Antibody Fv design against a Paenibacillaceae pullulanase

Target pullulanase sequence (possibly one domain; residues written without a prefix): MFTITEFEVNKIKDPFGIVIGDRYEFRLDLDIEEDDELYTESGVYVRVIFRVDGEESSVVKYELHERGSGNYLDFDLEEEEEQFIESFCKENFSKWNQ

Starting Fv (heavy chain H: and light chain L:, each numbered sequentially): VH: EVQLVESGGGLIQPGGSLRLSCVVSGFPVGATSMSWIRQAPGKGLEWVSVIITDSNILYADSVKGRFTISRDSSQNTLYLQMNSLRAEDTAVYYCARGYLSLYAWGQGTLVTVSS VL: DIQMTQSPSPLSASVGDRVTITCQASQDVKLRLNWYQQKPGKAPKLLIHDASYLQAGVPSRFSGSGSGTDFTFTISSLQPEDIATYYCQQGRKSPVTFGGGTKVEIK

In silico complex, binder last:
Amino acid sequence: MFTITEFEVNKIKDPFGIVIGDRYEFRLDLDIEEDDELYTESGVYVRVIFRVDGEESSVVKYELHERGSGNYLDFDLEEEEEQFIESFCKENFSKWNQ
Amino acid sequence: EVQLVESGGGLIQPGGSLRLSCVVSGFPVGATSMSWIRQAPGKGLEWVSVIITDSNILYADSVKGRFTISRDSSQNTLYLQMNSLRAEDTAVYYCARGYLSLYAWGQGTLVTVSS
Amino acid sequence: DIQMTQSPSPLSASVGDRVTITCQASQDVKLRLNWYQQKPGKAPKLLIHDASYLQAGVPSRFSGSGSGTDFTFTISSLQPEDIATYYCQQGRKSPVTFGGGTKVEIK
Repeated sequence: MFTITEFEVNKIKDPFGIVIGDRYEFRLDLDIEEDDELYTESGVYVRVIFRVDGEESSVVKYELHERGSGNYLDFDLEEEEEQFIESFCKENFSKWNQ
Repeated sequence: EVQLVESGGGLIQPGGSLRLSCVVSGFPVGATSMSWIRQAPGKGLEWVSVIITDSNILYADSVKGRFTISRDSSQNTLYLQMNSLRAEDTAVYYCARGYLSLYAWGQGTLVTVSS
Repeated sequence: DIQMTQSPSPLSASVGDRVTITCQASQDVKLRLNWYQQKPGKAPKLLIHDASYLQAGVPSRFSGSGSGTDFTFTISSLQPEDIATYYCQQGRKSPVTFGGGTKVEIK
């Protein structure tokens, strides 16, 4: 299991009011062990789109990217890792609203 | 536009305490990892502390137990509480956005610890 | 902690010169190496992240290369506004650490 060593969250603007609820974009820089299949020399971050509608919230999508280049990495997170990411987003999305 | 403005520096005797403030504009202070970096007069840069999240905070060995990083979302301000100050803590203190890479920096505030 | 060693320090050069600064890490930092510019009396500014990637708005005369323990920062044609101290910084292992700086002066 990786840890988060650096993060950023931004609220996605919806000036036309098309989307129900609020959406947030997270960038989560990961500390990944060298023997992990996700490991890269430049490091990995996860881009997460997180939706909040009242009490309901969920991850809409996530993408793995290589630091530096920004290149997309075609990997899927394990269920435990996805739940970790979702919990992080639930705990931290409101930091934008404060 | 992103701005970080430090304040609270000054002259203090060894063993004293100061609290530094970093007022952030252009983004919420809780929406990113935030660091303190210091630079002794005429010397290089030294990382001091980072708040990655409210539950994940790191300190340089030289300041552990004496310094506390925190933030106040209502005032959009990052803090560094510095206790038991020593002469070697004399430096310009910068707040910065990030940790692994330090993307935006304030102008700094000078802390002088001298008898 | 990973120690970062820069050379030369200081460095004098003429306007238009190619300037090269090296940075050596005491342990393998892979590509996790950043470069900052600090002009006199000012805060540092991130120029290059992850060894070779320029921050937005940074002039193309600045470049970085290297991996592992040996890194190079280059100004292809020194300009008067490039007078500053340049710092490398590794972001591979906590705590992040900086080189001692290279002061670049016009002779």

Every structure and every effect on binding reported here is computed, not measured in an experiment.

Mutant 1. H:I52E replaces a CDR-H2 isoleucine that rests against T5. It scores far below the starting design, which remains the template. No reliable pose emerges, so there are no new contacts to read. A charge is probably hard to accommodate where a nonpolar side chain covered the target's strand, especially near the acidic E6.

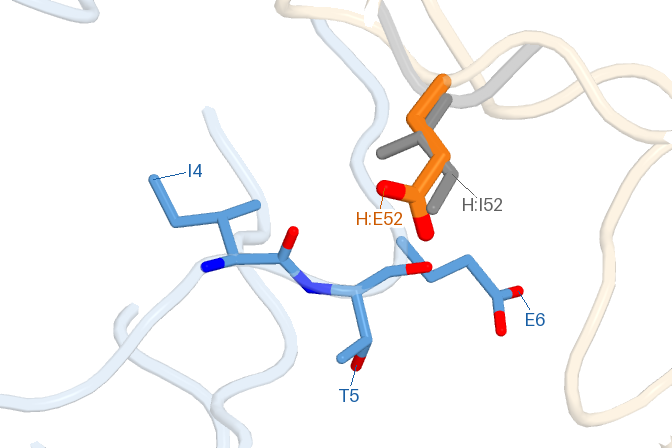
H:I52E overlaid on the template's pose near I4, T5 and E6, with the old side chain gray, the new one orange and target residues blue. These views use one predicted model apiece and draw its polar contacts as dashes; the discussion ignores those that don't recur across predictions.

Mutant 2. H:Y99N changes a CDR-H3 tyrosine that only grazes T5 and E6. It scores above the template and takes its place. The asparagine hydrogen-bonds to the T5 backbone, lies against E6 and makes a backbone-mediated bond with it. H:L100 also reaches T5 and H:Y103 bonds to E6, although L:R92 loses its salt bridge with E34. A short polar side chain seems to let the loop settle against the strand.

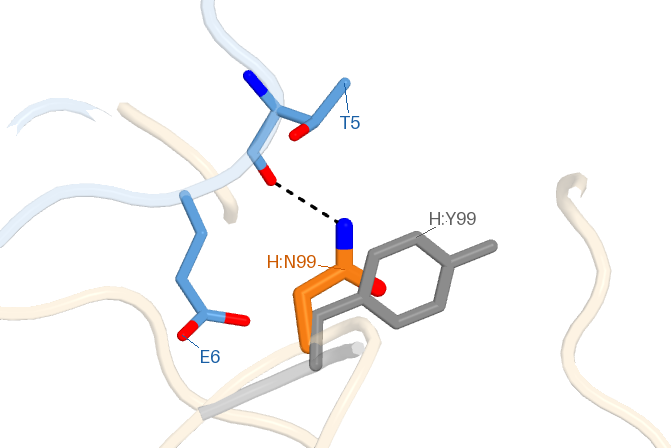
H:Y99N beside T5 and E6.

Mutant 3. H:T53W enlarges a CDR-H2 residue that sits against F7 and F88. The result falls far below the template, and the complex cannot be modelled with confidence. Although the patch is aromatic, it probably has room for threonine and too little for an indole ring.

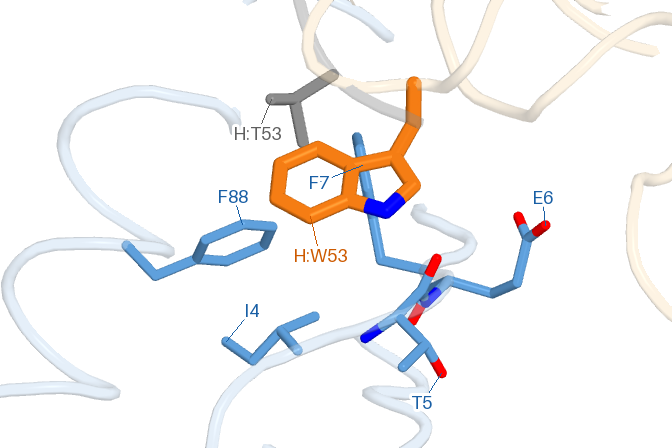
H:T53W with the I4 to F7 stretch and F88.

Mutant 4. H:P28N replaces the CDR-H1 proline lying on W96, and scores below the template. The asparagine keeps that contact and bonds to the W96 backbone. However, H:S33 loses its E6 packing and one bond to F7, L:L31 loses its backbone bond with E41, and H:R71 approaches the like-charged K95. Proline's rigidity may help hold the loop in position.

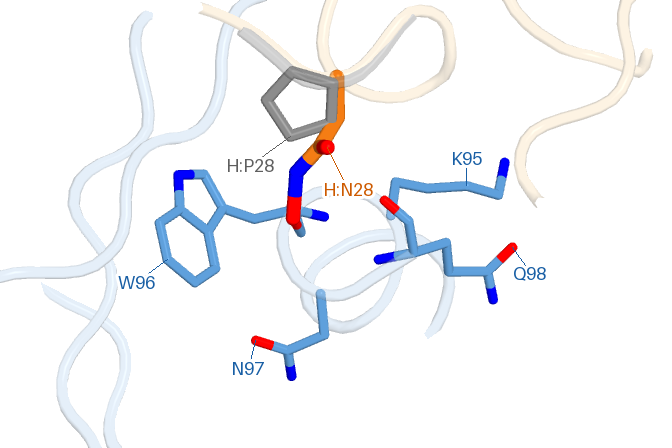
H:P28N beside K95, W96, N97 and Q98.

Mutant 5. H:A31I alters a CDR-H1 alanine whose backbone pairs with that of V9. This mutant scores below the template. Isoleucine keeps the pairing and adds packing against V9, K95 and W96, but H:S33 loses its hold on E6 and F7. The extra bulk probably lifts the loop off the strand.

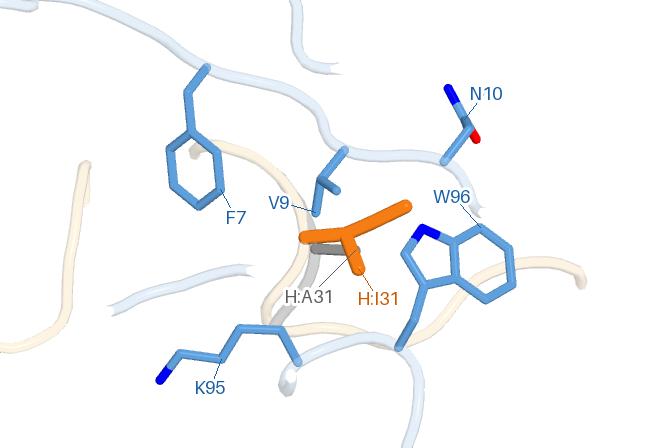
H:A31I among F7, V9, N10, K95 and W96.

Mutant 6. H:G30L adds a side chain to a CDR-H1 glycine that has only marginal contact with F7 and K95. It scores about level with the template and is not kept. Leucine lies against K95 and Q98, and H:A31 gains contact with W96. Packing on flexible polar side chains at the rim may be worth little.

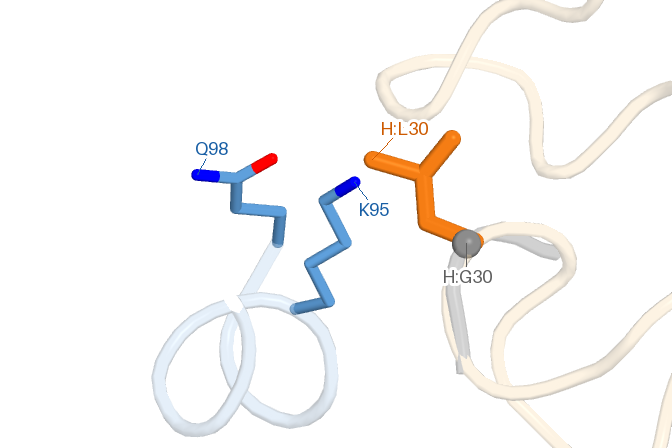
H:G30L near K95 and Q98.

Mutant 7. L:Y53D replaces the CDR-L2 tyrosine covering G68 and S69. It comes in below the template. Aspartate hardly reaches G68, and across the interface H:S33 loses its contacts with E6 and F7. A short, charged side chain is probably a poor substitute for a flat ring on this loop.

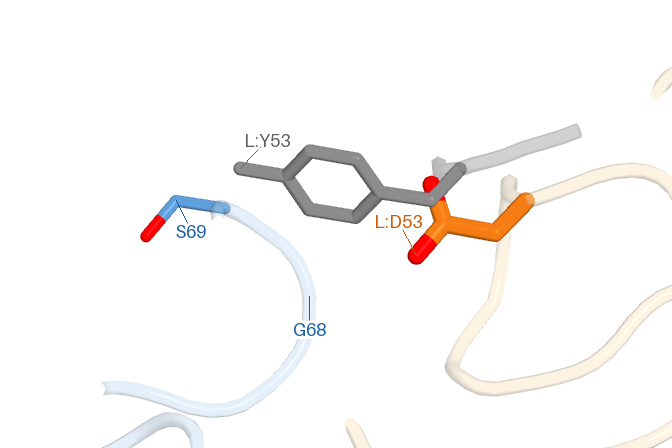
L:Y53D beside G68 and S69.

Mutant 8. H:L100T changes a CDR-H3 leucine that contacts T5 and makes a backbone-mediated bond with E6. It scores above the template, so H:Y99N+H:L100T is carried forward. Threonine only brushes E6 and R67, and the bond from H:Y103 to E6 disappears, while the salt bridge between L:R92 and E34 returns. The local contacts do not explain the gain, though a smaller residue may let both chains seat better together.

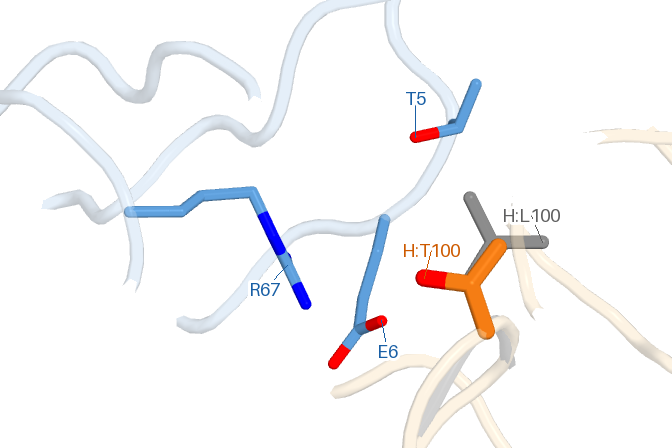
H:L100T near T5, E6 and R67.

Mutant 9. H:P28N is tried on the updated template, where the proline still rests on W96. Again it scores below the template. Asparagine contacts W96 and bonds to its backbone as before, and L:K30 gains packing on E34. The earlier contact losses do not recur, so they cannot be the whole explanation. Proline's stiffness, or the fit of its ring on tryptophan, may be what counts.

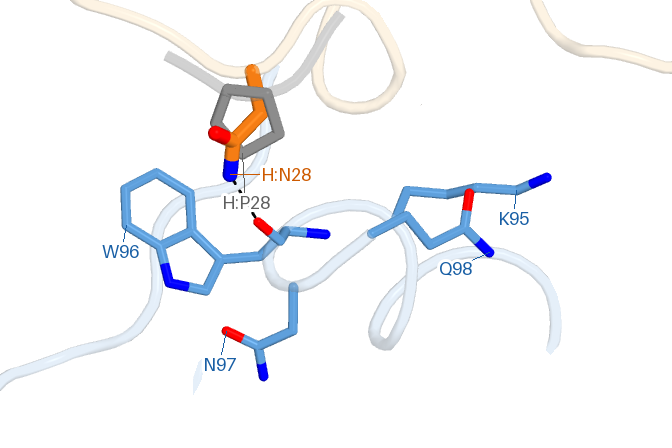
H:P28N with the K95 to Q98 stretch.

Mutant 10. L:L31N replaces a CDR-L1 leucine that lies against E41 and S42 and pairs its backbone with E41. The mutant scores below the template. Asparagine offers a hydrogen bond to S42, but the leucine's contacts are gone and L:R32 no longer packs against S42. The new polar bond apparently cannot repay the lost packing and backbone pairing.

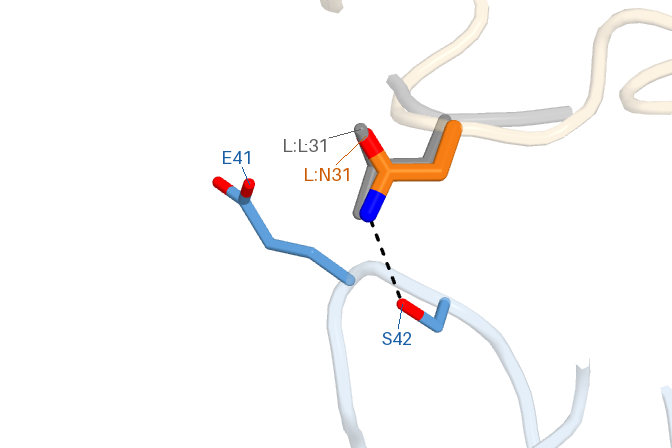
L:L31N beside E41 and S42.

Mutant 11. L:Y53L puts a branched aliphatic side chain in place of the tyrosine over G68 and S69. It scores far below the template. Leucine keeps only the G68 contact. H:S33 loses its E6 packing and one bond to F7, H:S101 loses its bond to R67, and L:D28 nears the like-charged E34. Added contacts from L:K30 to E34 and L:R92 to D31 do not compensate. Hydrophobicity alone appears insufficient here.

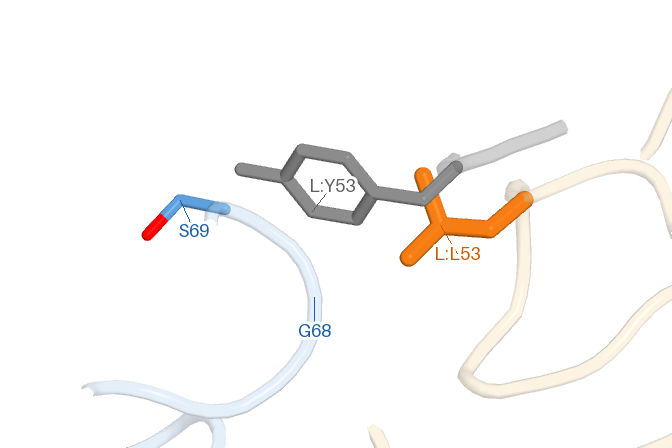
L:Y53L beside G68 and S69.

Mutant 12. L:Y53F removes only the hydroxyl from the same tyrosine on G68 and S69. It scores on a par with the template, which keeps tyrosine. Phenylalanine preserves both contacts. Together with the aspartate and leucine mutants, this suggests that the ring is what matters, probably because glycine exposes a flat stretch of backbone for it to cover.

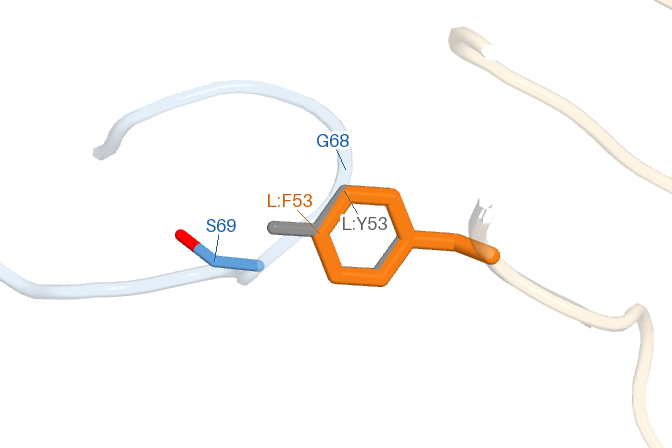
L:Y53F beside G68 and S69.

Mutant 13. H:S33H replaces a CDR-H1 serine that touches E6 and bonds to the F7 backbone through both its own backbone and its hydroxyl. It lands far below the template. Histidine contacts T5, E6 and F7 and bonds to the backbones of T5 and F7, but the backbone pairing is lost. So are the contacts of H:I52 with T5, H:T53 with F7 and H:S101 with R67. The ring probably crowds its neighbours away from the target.

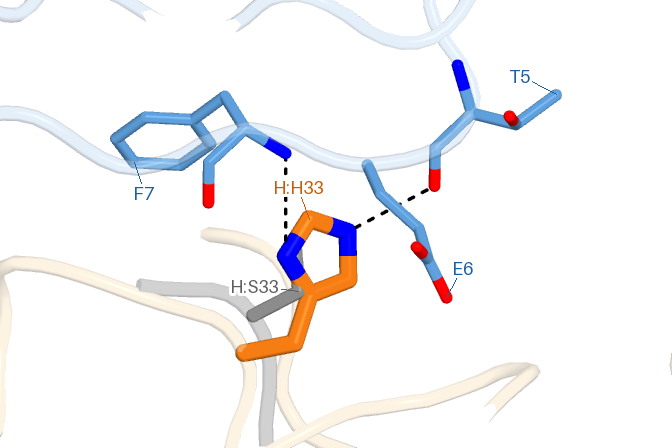
H:S33H against T5, E6 and F7.

Mutant 14. H:G30L is tested on the current template, where the glycine again scarcely meets F7 and K95. It scores about the same as the template and is left out. Leucine once more contacts K95 and Q98, suggesting that this position tolerates bulk without profiting from it.

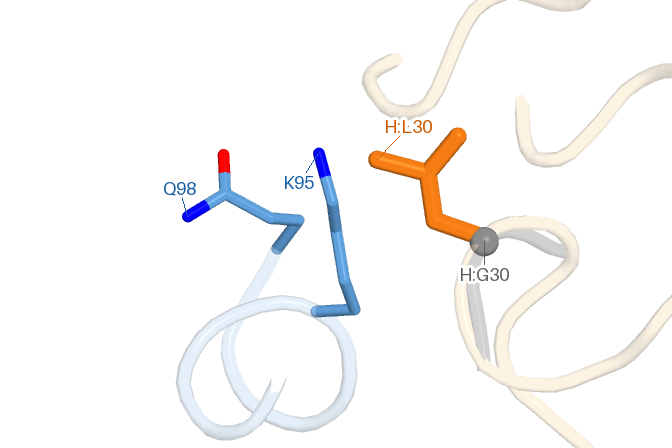
H:G30L near K95 and Q98.

Mutant 15. L:R92E reverses the charge of the CDR-L3 arginine that forms a salt bridge with E34. It scores below the template. Glutamate finds no lasting contact, L:L31 lets go of E41, and L:R32 loses its packing on S42. Repulsion from this acidic surface probably loosens the light chain's hold.

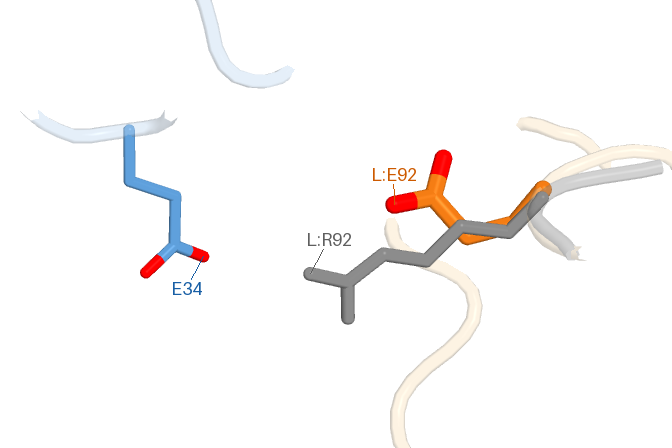
L:R92E near E34.

Mutant 16. H:S33T adds a methyl group to the serine that touches E6 and bonds to the F7 backbone. It scores above the template and is adopted. Threonine retains all of serine's contacts, while H:T32 loses its bond to F7, so the contacts offer no clear reason for the gain. Threonine's preference for an extended backbone may steady the pairing without the crowding that histidine seems to cause.

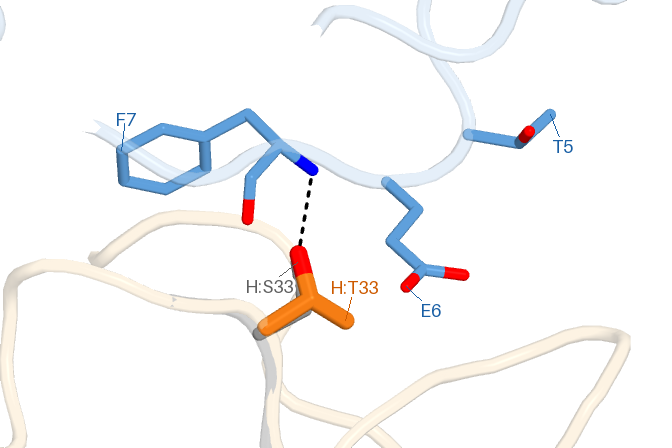
H:S33T against T5, E6 and F7.

The best design is H:S33T+H:Y99N+H:L100T. It scores far above the starting design, and its interface is predicted with confidence.

Final Fv sequence: VH: EVQLVESGGGLIQPGGSLRLSCVVSGFPVGATTMSWIRQAPGKGLEWVSVIITDSNILYADSVKGRFTISRDSSQNTLYLQMNSLRAEDTAVYYCARGNTSLYAWGQGTLVTVSS VL: DIQMTQSPSPLSASVGDRVTITCQASQDVKLRLNWYQQKPGKAPKLLIHDASYLQAGVPSRFSGSGSGTDFTFTISSLQPEDIATYYCQQGRKSPVTFGGGTKVEIK

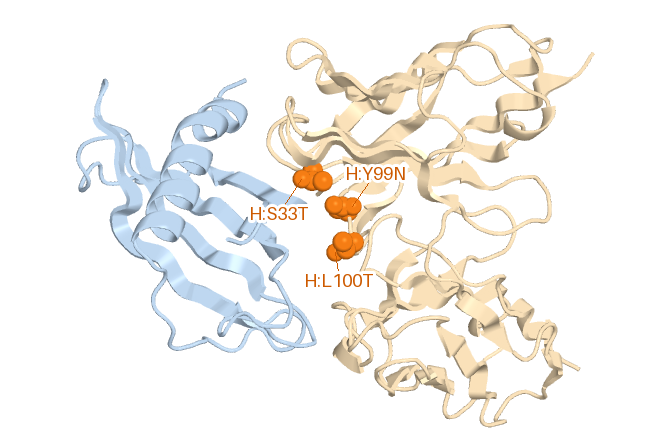
The final complex, with the target pale blue, the binder pale orange and the side chains changed from the start shown as orange spheres.

The predictions favor a binder that lies close along the target's T5 to V9 strand and hydrogen-bonds to its backbone. Compact side chains suit this role: alanine at H:31, threonine at H:33 and asparagine at H:99, with threonine preferred to leucine at H:100. Around them, the models favor nonpolar H:I52 on T5, small H:T53 on F7 and F88, and H:P28 on W96.

On the light chain, they favor an aromatic ring at L:53 over G68 and S69, leucine at L:31 against E41, and a positive charge at L:92 facing E34. The final model also has salt bridges from H:D54 to K95, H:R97 to E8, L:K30 to E34 and L:D50 to R67, though no mutant tests these directly.

The changes to avoid, by these predictions, are bulk at H:31, H:33 or H:53, acidic residues at H:52, L:53 or L:92, loss of the L:53 ring, and asparagine at H:28 or L:31. Extra packing from H:30 brings no predicted benefit, and added contacts are a poor trade when they disturb the backbone pairing with F7.